# Substitutions in a minibinder against S-adenosylmethionine tRNA ribosyltransferase

The target is S-adenosylmethionine tRNA ribosyltransferase from Rhodospirillales.

Target sequence, possibly a single domain: MTSDPAEKAILSQLAAAGAHKSICPTEAARALAGNPPGDKWRASLSPIRLAAQRLAKAGRIEILRKGKPVALEDARGVIRLRLPISE

Starting binder: PSIEEIADEMSNDEVIRFLYDVRNGRVPGYPGTKEAYDILVNYIKKEMEFSDEMIERELKELQ

This is the structural model for those sequences.
Amino acid sequence: MTSDPAEKAILSQLAAAGAHKSICPTEAARALAGNPPGDKWRASLSPIRLAAQRLAKAGRIEILRKGKPVALEDARGVIRLRLPISE
Amino acid sequence: PSIEEIADEMSNDEVIRFLYDVRNGRVPGYPGTKEAYDILVNYIKKEMEFSDEMIERELKELQ
């Protein structure tokens, strides 16, 4: 499916959180970095943000702002990530 | 602009850094900072769904 480690980290964190739950991107960044001590995980934030955009564009996740799904052009500031709620 | 309006333009990690800077008095133009700090903590709890313990952990990592 996906071989990208950042995409895998996002999807794994969402699977662990469960359906209808959201995560903060920093949780995925910490996981991608291997949950290191200190702030080394911050280096994973850029790959996570890009991976989130790719997954959202592909329909694999939703990006939430202030509790509501937003389009990619509005996916800025503080966001959360969630598996799509199917119709 | 209010501190919340400023935070709305920041990413998840930038808001945490901003909270740290507010706590340490490093944000010129914001008075006293206890009120600013409390507002920003509430913003983070609401928008990032962080607990008090998670916020404290983040702040300790920045020291």

Nothing here is measured in a lab: every structure and every effect is a computed prediction.

## 1. S11E/D13G/F50Y

The binder's S11 grazes target R49, G77 and V78, its D13 salt-bridges target R42 and rests on L45, and its F50 lies against target C24. Would S11E/D13G/F50Y make it bind any differently?

Yes, more strongly, by prediction, and this variant becomes the incumbent, the design that further substitutions build on. E11 settles against target R49, the G13 backbone hydrogen-bonds to R42, and Y50 keeps C24 while adding a hydrogen bond to T26. This trial cannot divide the credit.

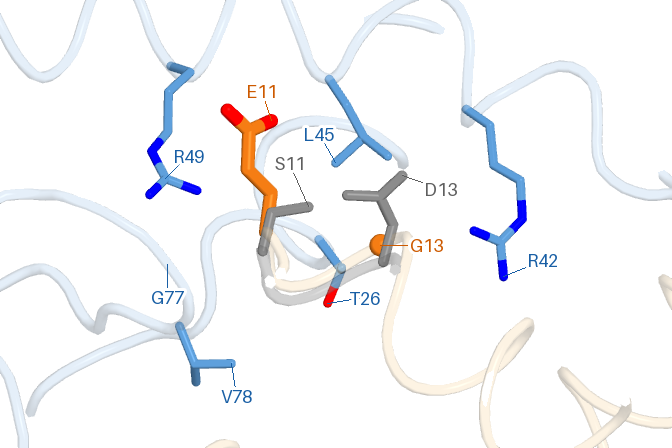
D13G and S11E, with old side chains gray, new ones orange, and target T26, R42, L45, R49, G77 and V78 blue. Dashes in these pictures mark polar contacts in a single prediction; the description keeps to bonds found in a majority of the models.

## 2. A7L/M48Y/E61L

Binder A7 brushes target V78, and M48 touches target C24 and hydrogen-bonds through its backbone to R80. Binder E61 salt-bridges target R30, rests on G38 and hydrogen-bonds to W41. Is binding stronger or weaker with A7L/M48Y/E61L?

Weaker, as modelled. L7 adds nothing, Y48 shifts onto target K66 and V78, and L61 only skims R30. The lost polar contacts are a plausible cause.

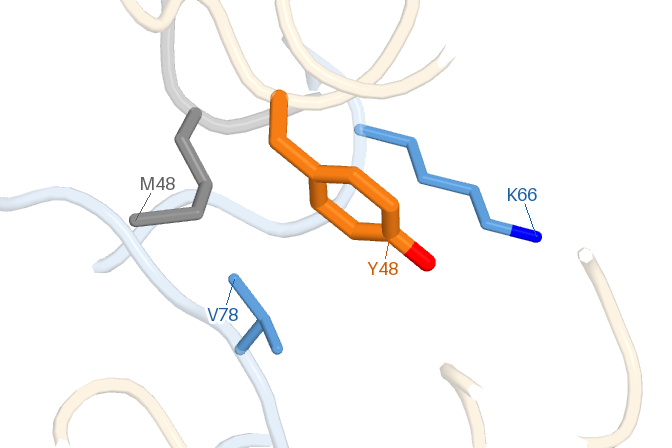
M48Y beside target K66 and V78, with the old binder laid onto the new pose.

## 3. G13A

Binder G13 offers target R42 a backbone hydrogen bond. Is G13A favourable or unfavourable for binding?

Unfavourable, in the prediction. A13 keeps that bond and reaches target L45, but other contacts go, including binder E58's salt bridge to R42. Even a methyl group may nudge the binder out of place.

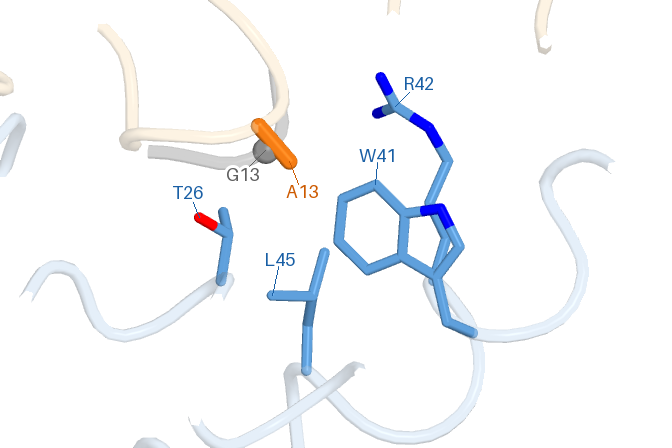
G13A among target T26, W41, R42 and L45.

## 4. N12Y

Binder N12 nestles against target C24, P25 and V78 and hydrogen-bonds to the I79 backbone. What should we expect of N12Y?

Binding is expected to fall below the incumbent's. Y12 contacts target P25, T26, L45 and I79, but the hydrogen bond is gone. A small amide apparently suits this site better than a bulky ring.

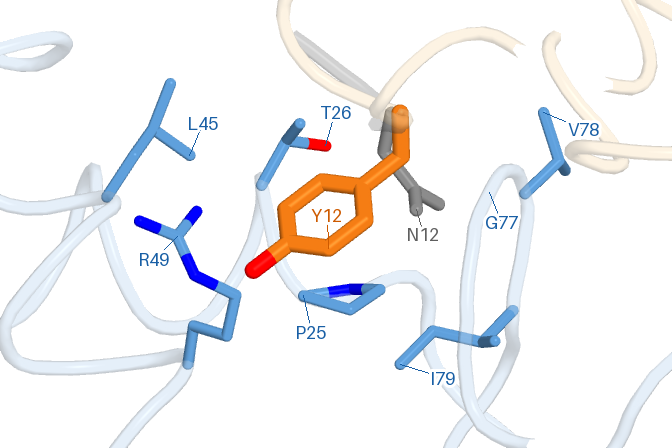
N12Y with target P25, T26, L45, V78 and I79.

## 5. Y50M

Binder Y50, in a loop, lies on target C24 and hydrogen-bonds to T26. Is Y50M tolerated without loss of affinity?

No, predicted affinity drops. M50 finds no lasting partner, presumably because it lacks both the flat ring and the hydroxyl.

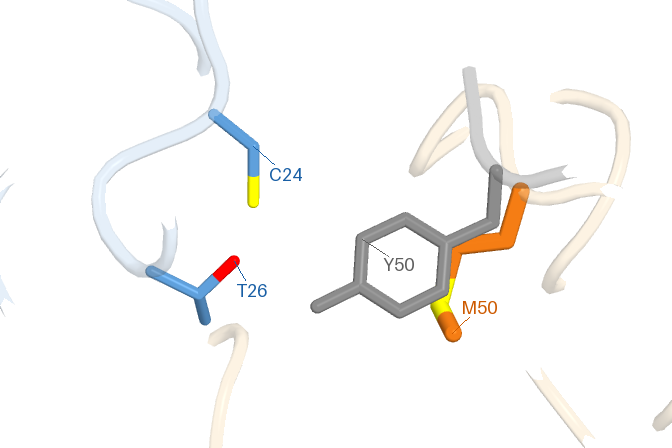
Y50M beside target C24 and T26.

## 6. I16F

I16, in the binder's second helix, only grazes target R42. What is I16F likely to do to binding?

It is predicted to diminish it greatly. F16 still just grazes R42, and although binder E11 gains a salt bridge to target R49, binder E58 and E61 both lose target W41. Perhaps the larger ring displaces the fourth helix, which carries them.

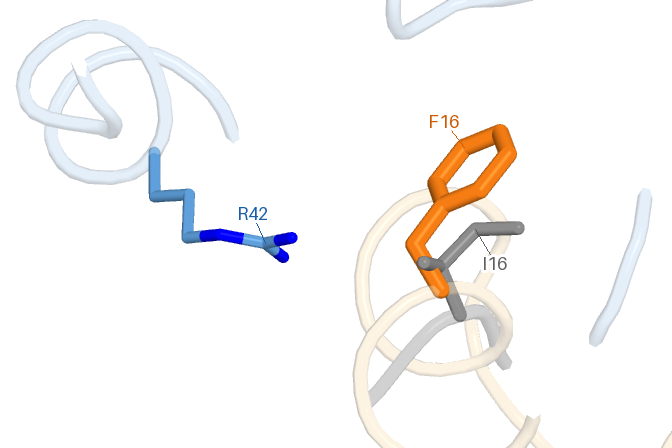
I16F near target R42.

## 7. E61Q

Binder E61 engages target R30, G38 and W41. Would E61Q bind any differently from the incumbent?

Yes, more weakly, as computed. Q61 stays against target G38 and hydrogen-bonds to its backbone, but gives up R30 and W41. Since the shape hardly changes, the negative charge probably matters.

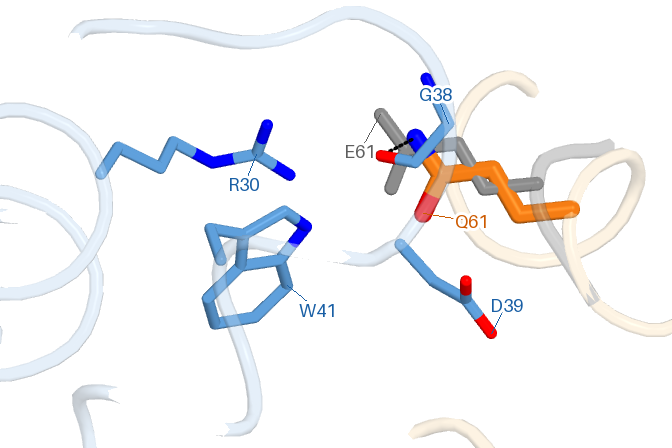
E61Q with target R30, G38, D39 and W41.

## 8. D8N/M48I/R57F

Binder D8 salt-bridges target R65 and K66, M48 meets target C24 and R80, and R57 sits near the like-charged target R30. Stronger or weaker: which describes D8N/M48I/R57F?

Far weaker, by prediction. The binder can no longer be placed reliably, so there are no new contacts to read. Neutralising D8 may contribute, but no substitution is isolated.

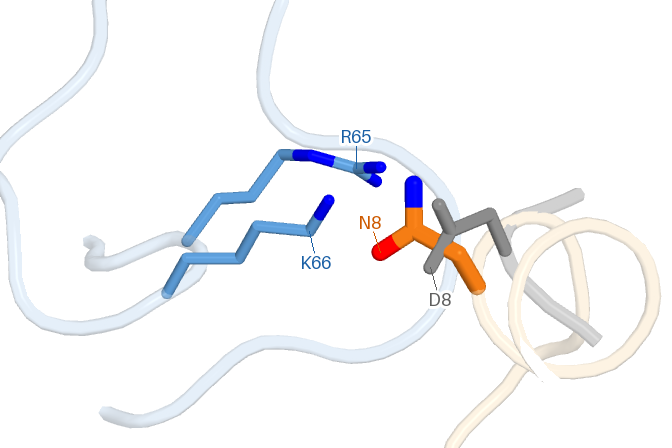
D8N beside target R65 and K66.

## 9. E47K

E47, in the binder's third helix, lightly touches target K66, V78 and R80. Is E47K favourable or unfavourable?

Unfavourable for modelled binding. K47 has the same faint contacts, while binder D8 loses its salt bridge to target R65. A lysine is probably repelled by this basic patch.

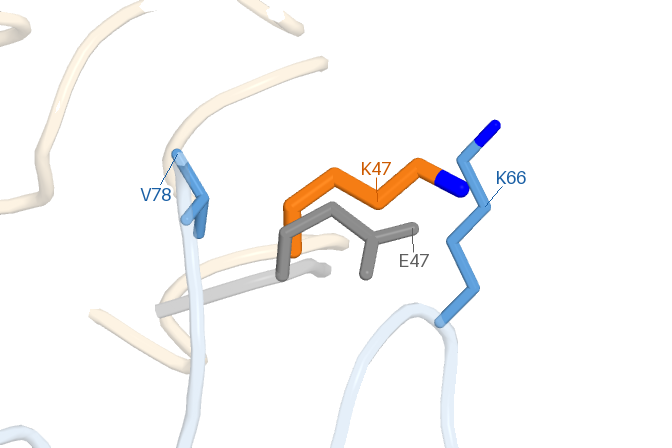
E47K near target K66 and V78.

## 10. M10I/I16N/R57M

Binder M10 hydrogen-bonds backbone to backbone with target V78, I16 skims target R42, and R57 neighbours target R30. How should M10I/I16N/R57M compare with the incumbent?

Predicted binding is severely impaired, and no trustworthy bound arrangement emerges. Branching at position 10 might strain the loop, or a polar N16 might loosen the fold, but no contacts are available to decide.

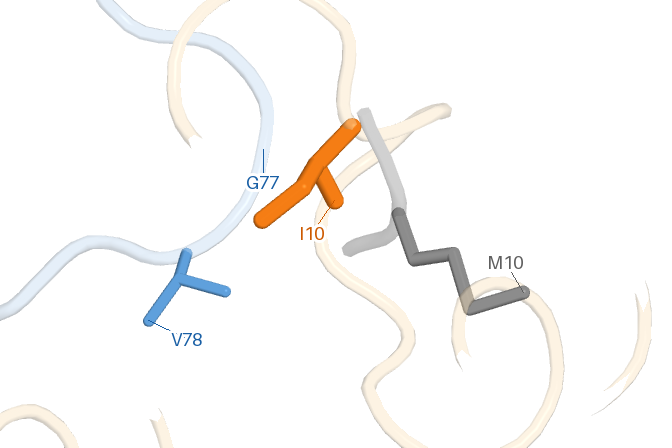
M10I beside target G77 and V78.

## 11. R57M

R57, in the binder's fourth helix, holds a positive charge close to target R30. Is R57M alone tolerated without loss of affinity?

Yes, and predicted affinity even improves, making this the incumbent. M57 scarcely meets R30, so the gain probably comes from relieving repulsion. That points to M10I, I16N or both as the trouble in the previous trial.

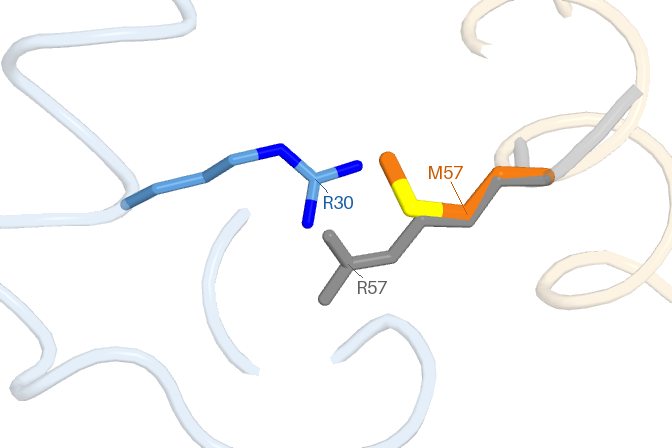
R57M near target R30.

## 12. E11Q

Binder E11, in a loop, leans on target R49. What is E11Q likely to do?

It is expected to diminish binding. Q11 leans on R49 too, so the contacts do not explain the result, though lost attraction to the arginine might.

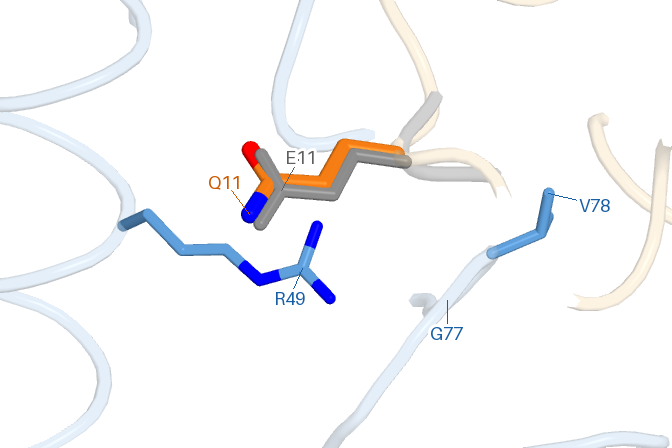
E11Q with target R49, G77 and V78.

## 13. R17E

R17, in the binder's second helix, lies close to another positive side chain, target R42. Would R17E change how the binder holds on?

Yes, it is predicted to bind more strongly, and it becomes the incumbent. E17 forms a salt bridge with R42, apparently turning repulsion into attraction.

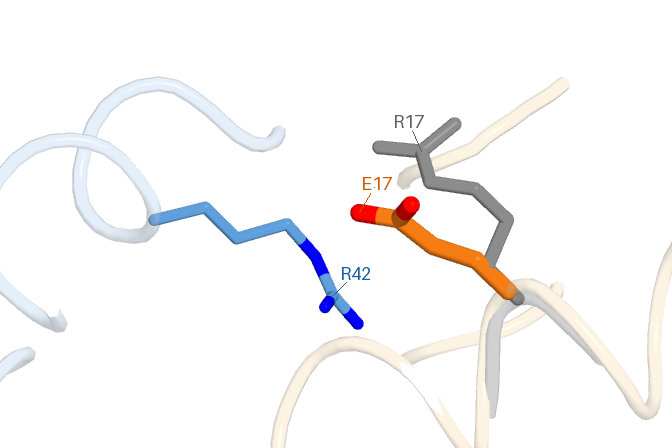
R17E beside target R42.

## 14. P31G/N42K/M54V

Binder P31, in a loop, and N42 and M54, in the third and fourth helices, make no persistent target contact. Is binding stronger or weaker with P31G/N42K/M54V?

Neither; it is computed to be about equal, and the incumbent stays. The new residues also keep clear of the target, which likely explains the indifference.

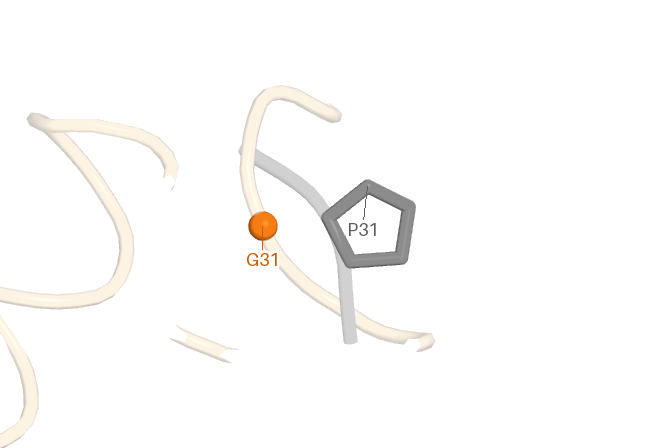
P31G, with no target residue close enough to draw.

## 15. N12W/E58Y/E61T

Binder N12 now hydrogen-bonds to target R49 as well as I79. Binder E58 salt-bridges target R30 and R42 and rests on W41, while E61 holds target R30, G38 and W41. Is N12W/E58Y/E61T favourable or unfavourable?

Strongly unfavourable in the prediction, which yields no dependable placement. Bulk at position 12 and lost charge at 61 echo earlier setbacks, but each substitution's share is unknown.

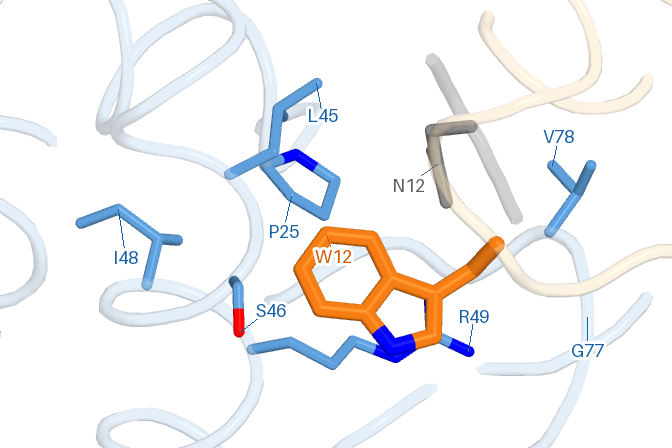
N12W near target P25, L45, R49 and V78, with the variant laid onto the earlier design's pose.

## 16. E11D/E17D/E61H

Binder E11 rests on target R49, while E17 and E61 pair with target R42 and R30 respectively. What should we expect of E11D/E17D/E61H?

Binding is expected to be greatly impaired. D17 keeps its salt bridge, but D11 only brushes the target, and H61 holds target G38 without R30 or W41. Binder E58 also loses W41 and R42. Shorter reach and lost charge may both contribute.

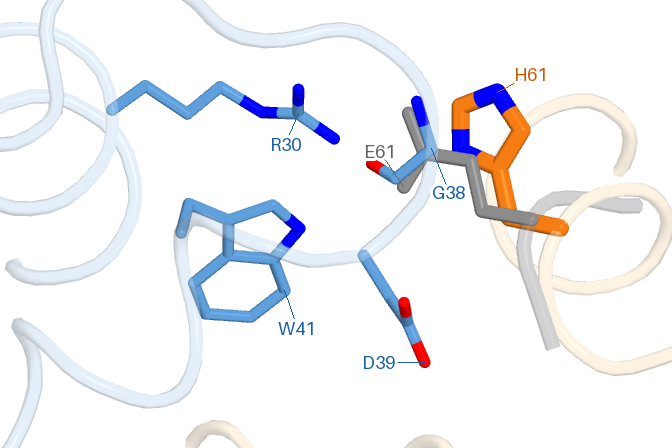
E61H with target R30, G38, D39 and W41.

## 17. E9A/E17R/Y43D

Binder E9 and E17 salt-bridge target R76 and R42 respectively, and Y43 grazes target K66 and V78. Is E9A/E17R/Y43D tolerated without loss of affinity?

No, much of the predicted affinity is lost. None of the new residues keeps hold of the target. E17R reverses an earlier gain, and losing the R76 bridge and the aromatic ring may compound that.

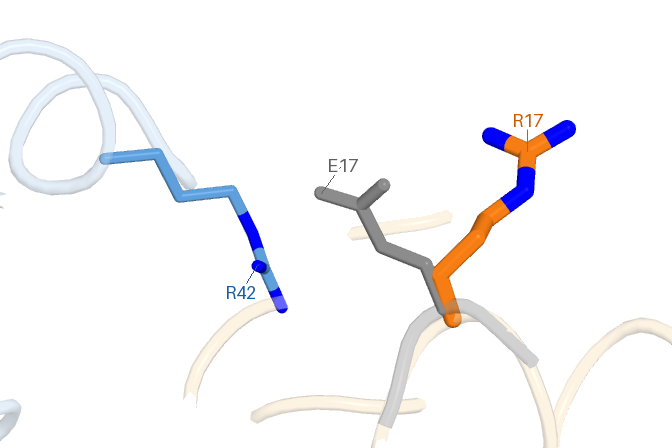
E17R near target R42.

## 18. E9Q/M10V/Y50L

Binder E9 pairs with target R76, M10 bonds to the backbone of target V78, and Y50 meets target C24 and T26. What is E9Q/M10V/Y50L likely to do?

It sharply diminishes modelled binding. V10 preserves the backbone bond, but Q9 merely skims target R76 and G77, and L50 loses contact as M50 did. The missing salt bridge and tyrosine contacts are plausible causes, though not separated here.

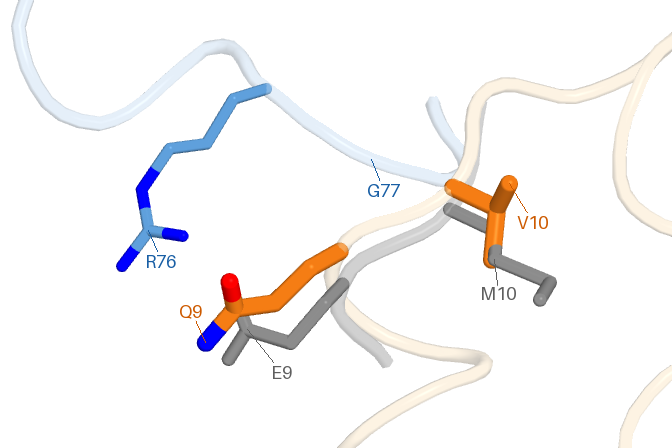
M10V and E9Q beside target R76 and G77.

## What this target wants

The best design comes from trial 13. It carries S11E/D13G/R17E/F50Y/R57M and is predicted to bind far better than the starting binder.

Final binder: PSIEEIADEMENGEVIEFLYDVRNGRVPGYPGTKEAYDILVNYIKKEMEYSDEMIEMELKELQ

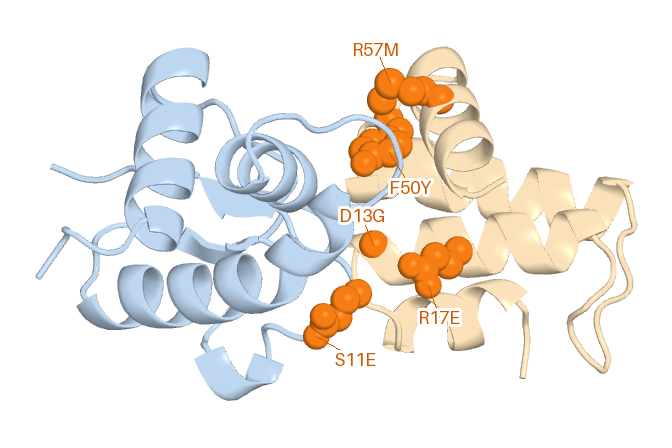
The whole final complex, with the target pale blue, the binder pale orange, and side chains that differ from the start as orange spheres.

The predictions favour an acidic binder for this arginine-rich surface. Single substitutions support glutamate at binder positions 11, 17 and 61, facing target R49, R42 and R30. Binder D8, E9, E47, E49 and E58 extend the salt bridges, although of these only E47 is tested alone.

Among those charges, the predictions favour a close fit: a small amide at binder position 12 to reach the backbone of target I79, glycine at 13, and tyrosine at 50 against target C24 and T26. The backbones of binder M10 and M48 add hydrogen bonds to target V78 and R80.

They disfavour positive charge at binder positions 17, 47 and 57, and at 57 a neutral methionine is enough to help. They also argue against added bulk at 12 and 13, and for keeping isoleucine at 16, however little of the target it touches.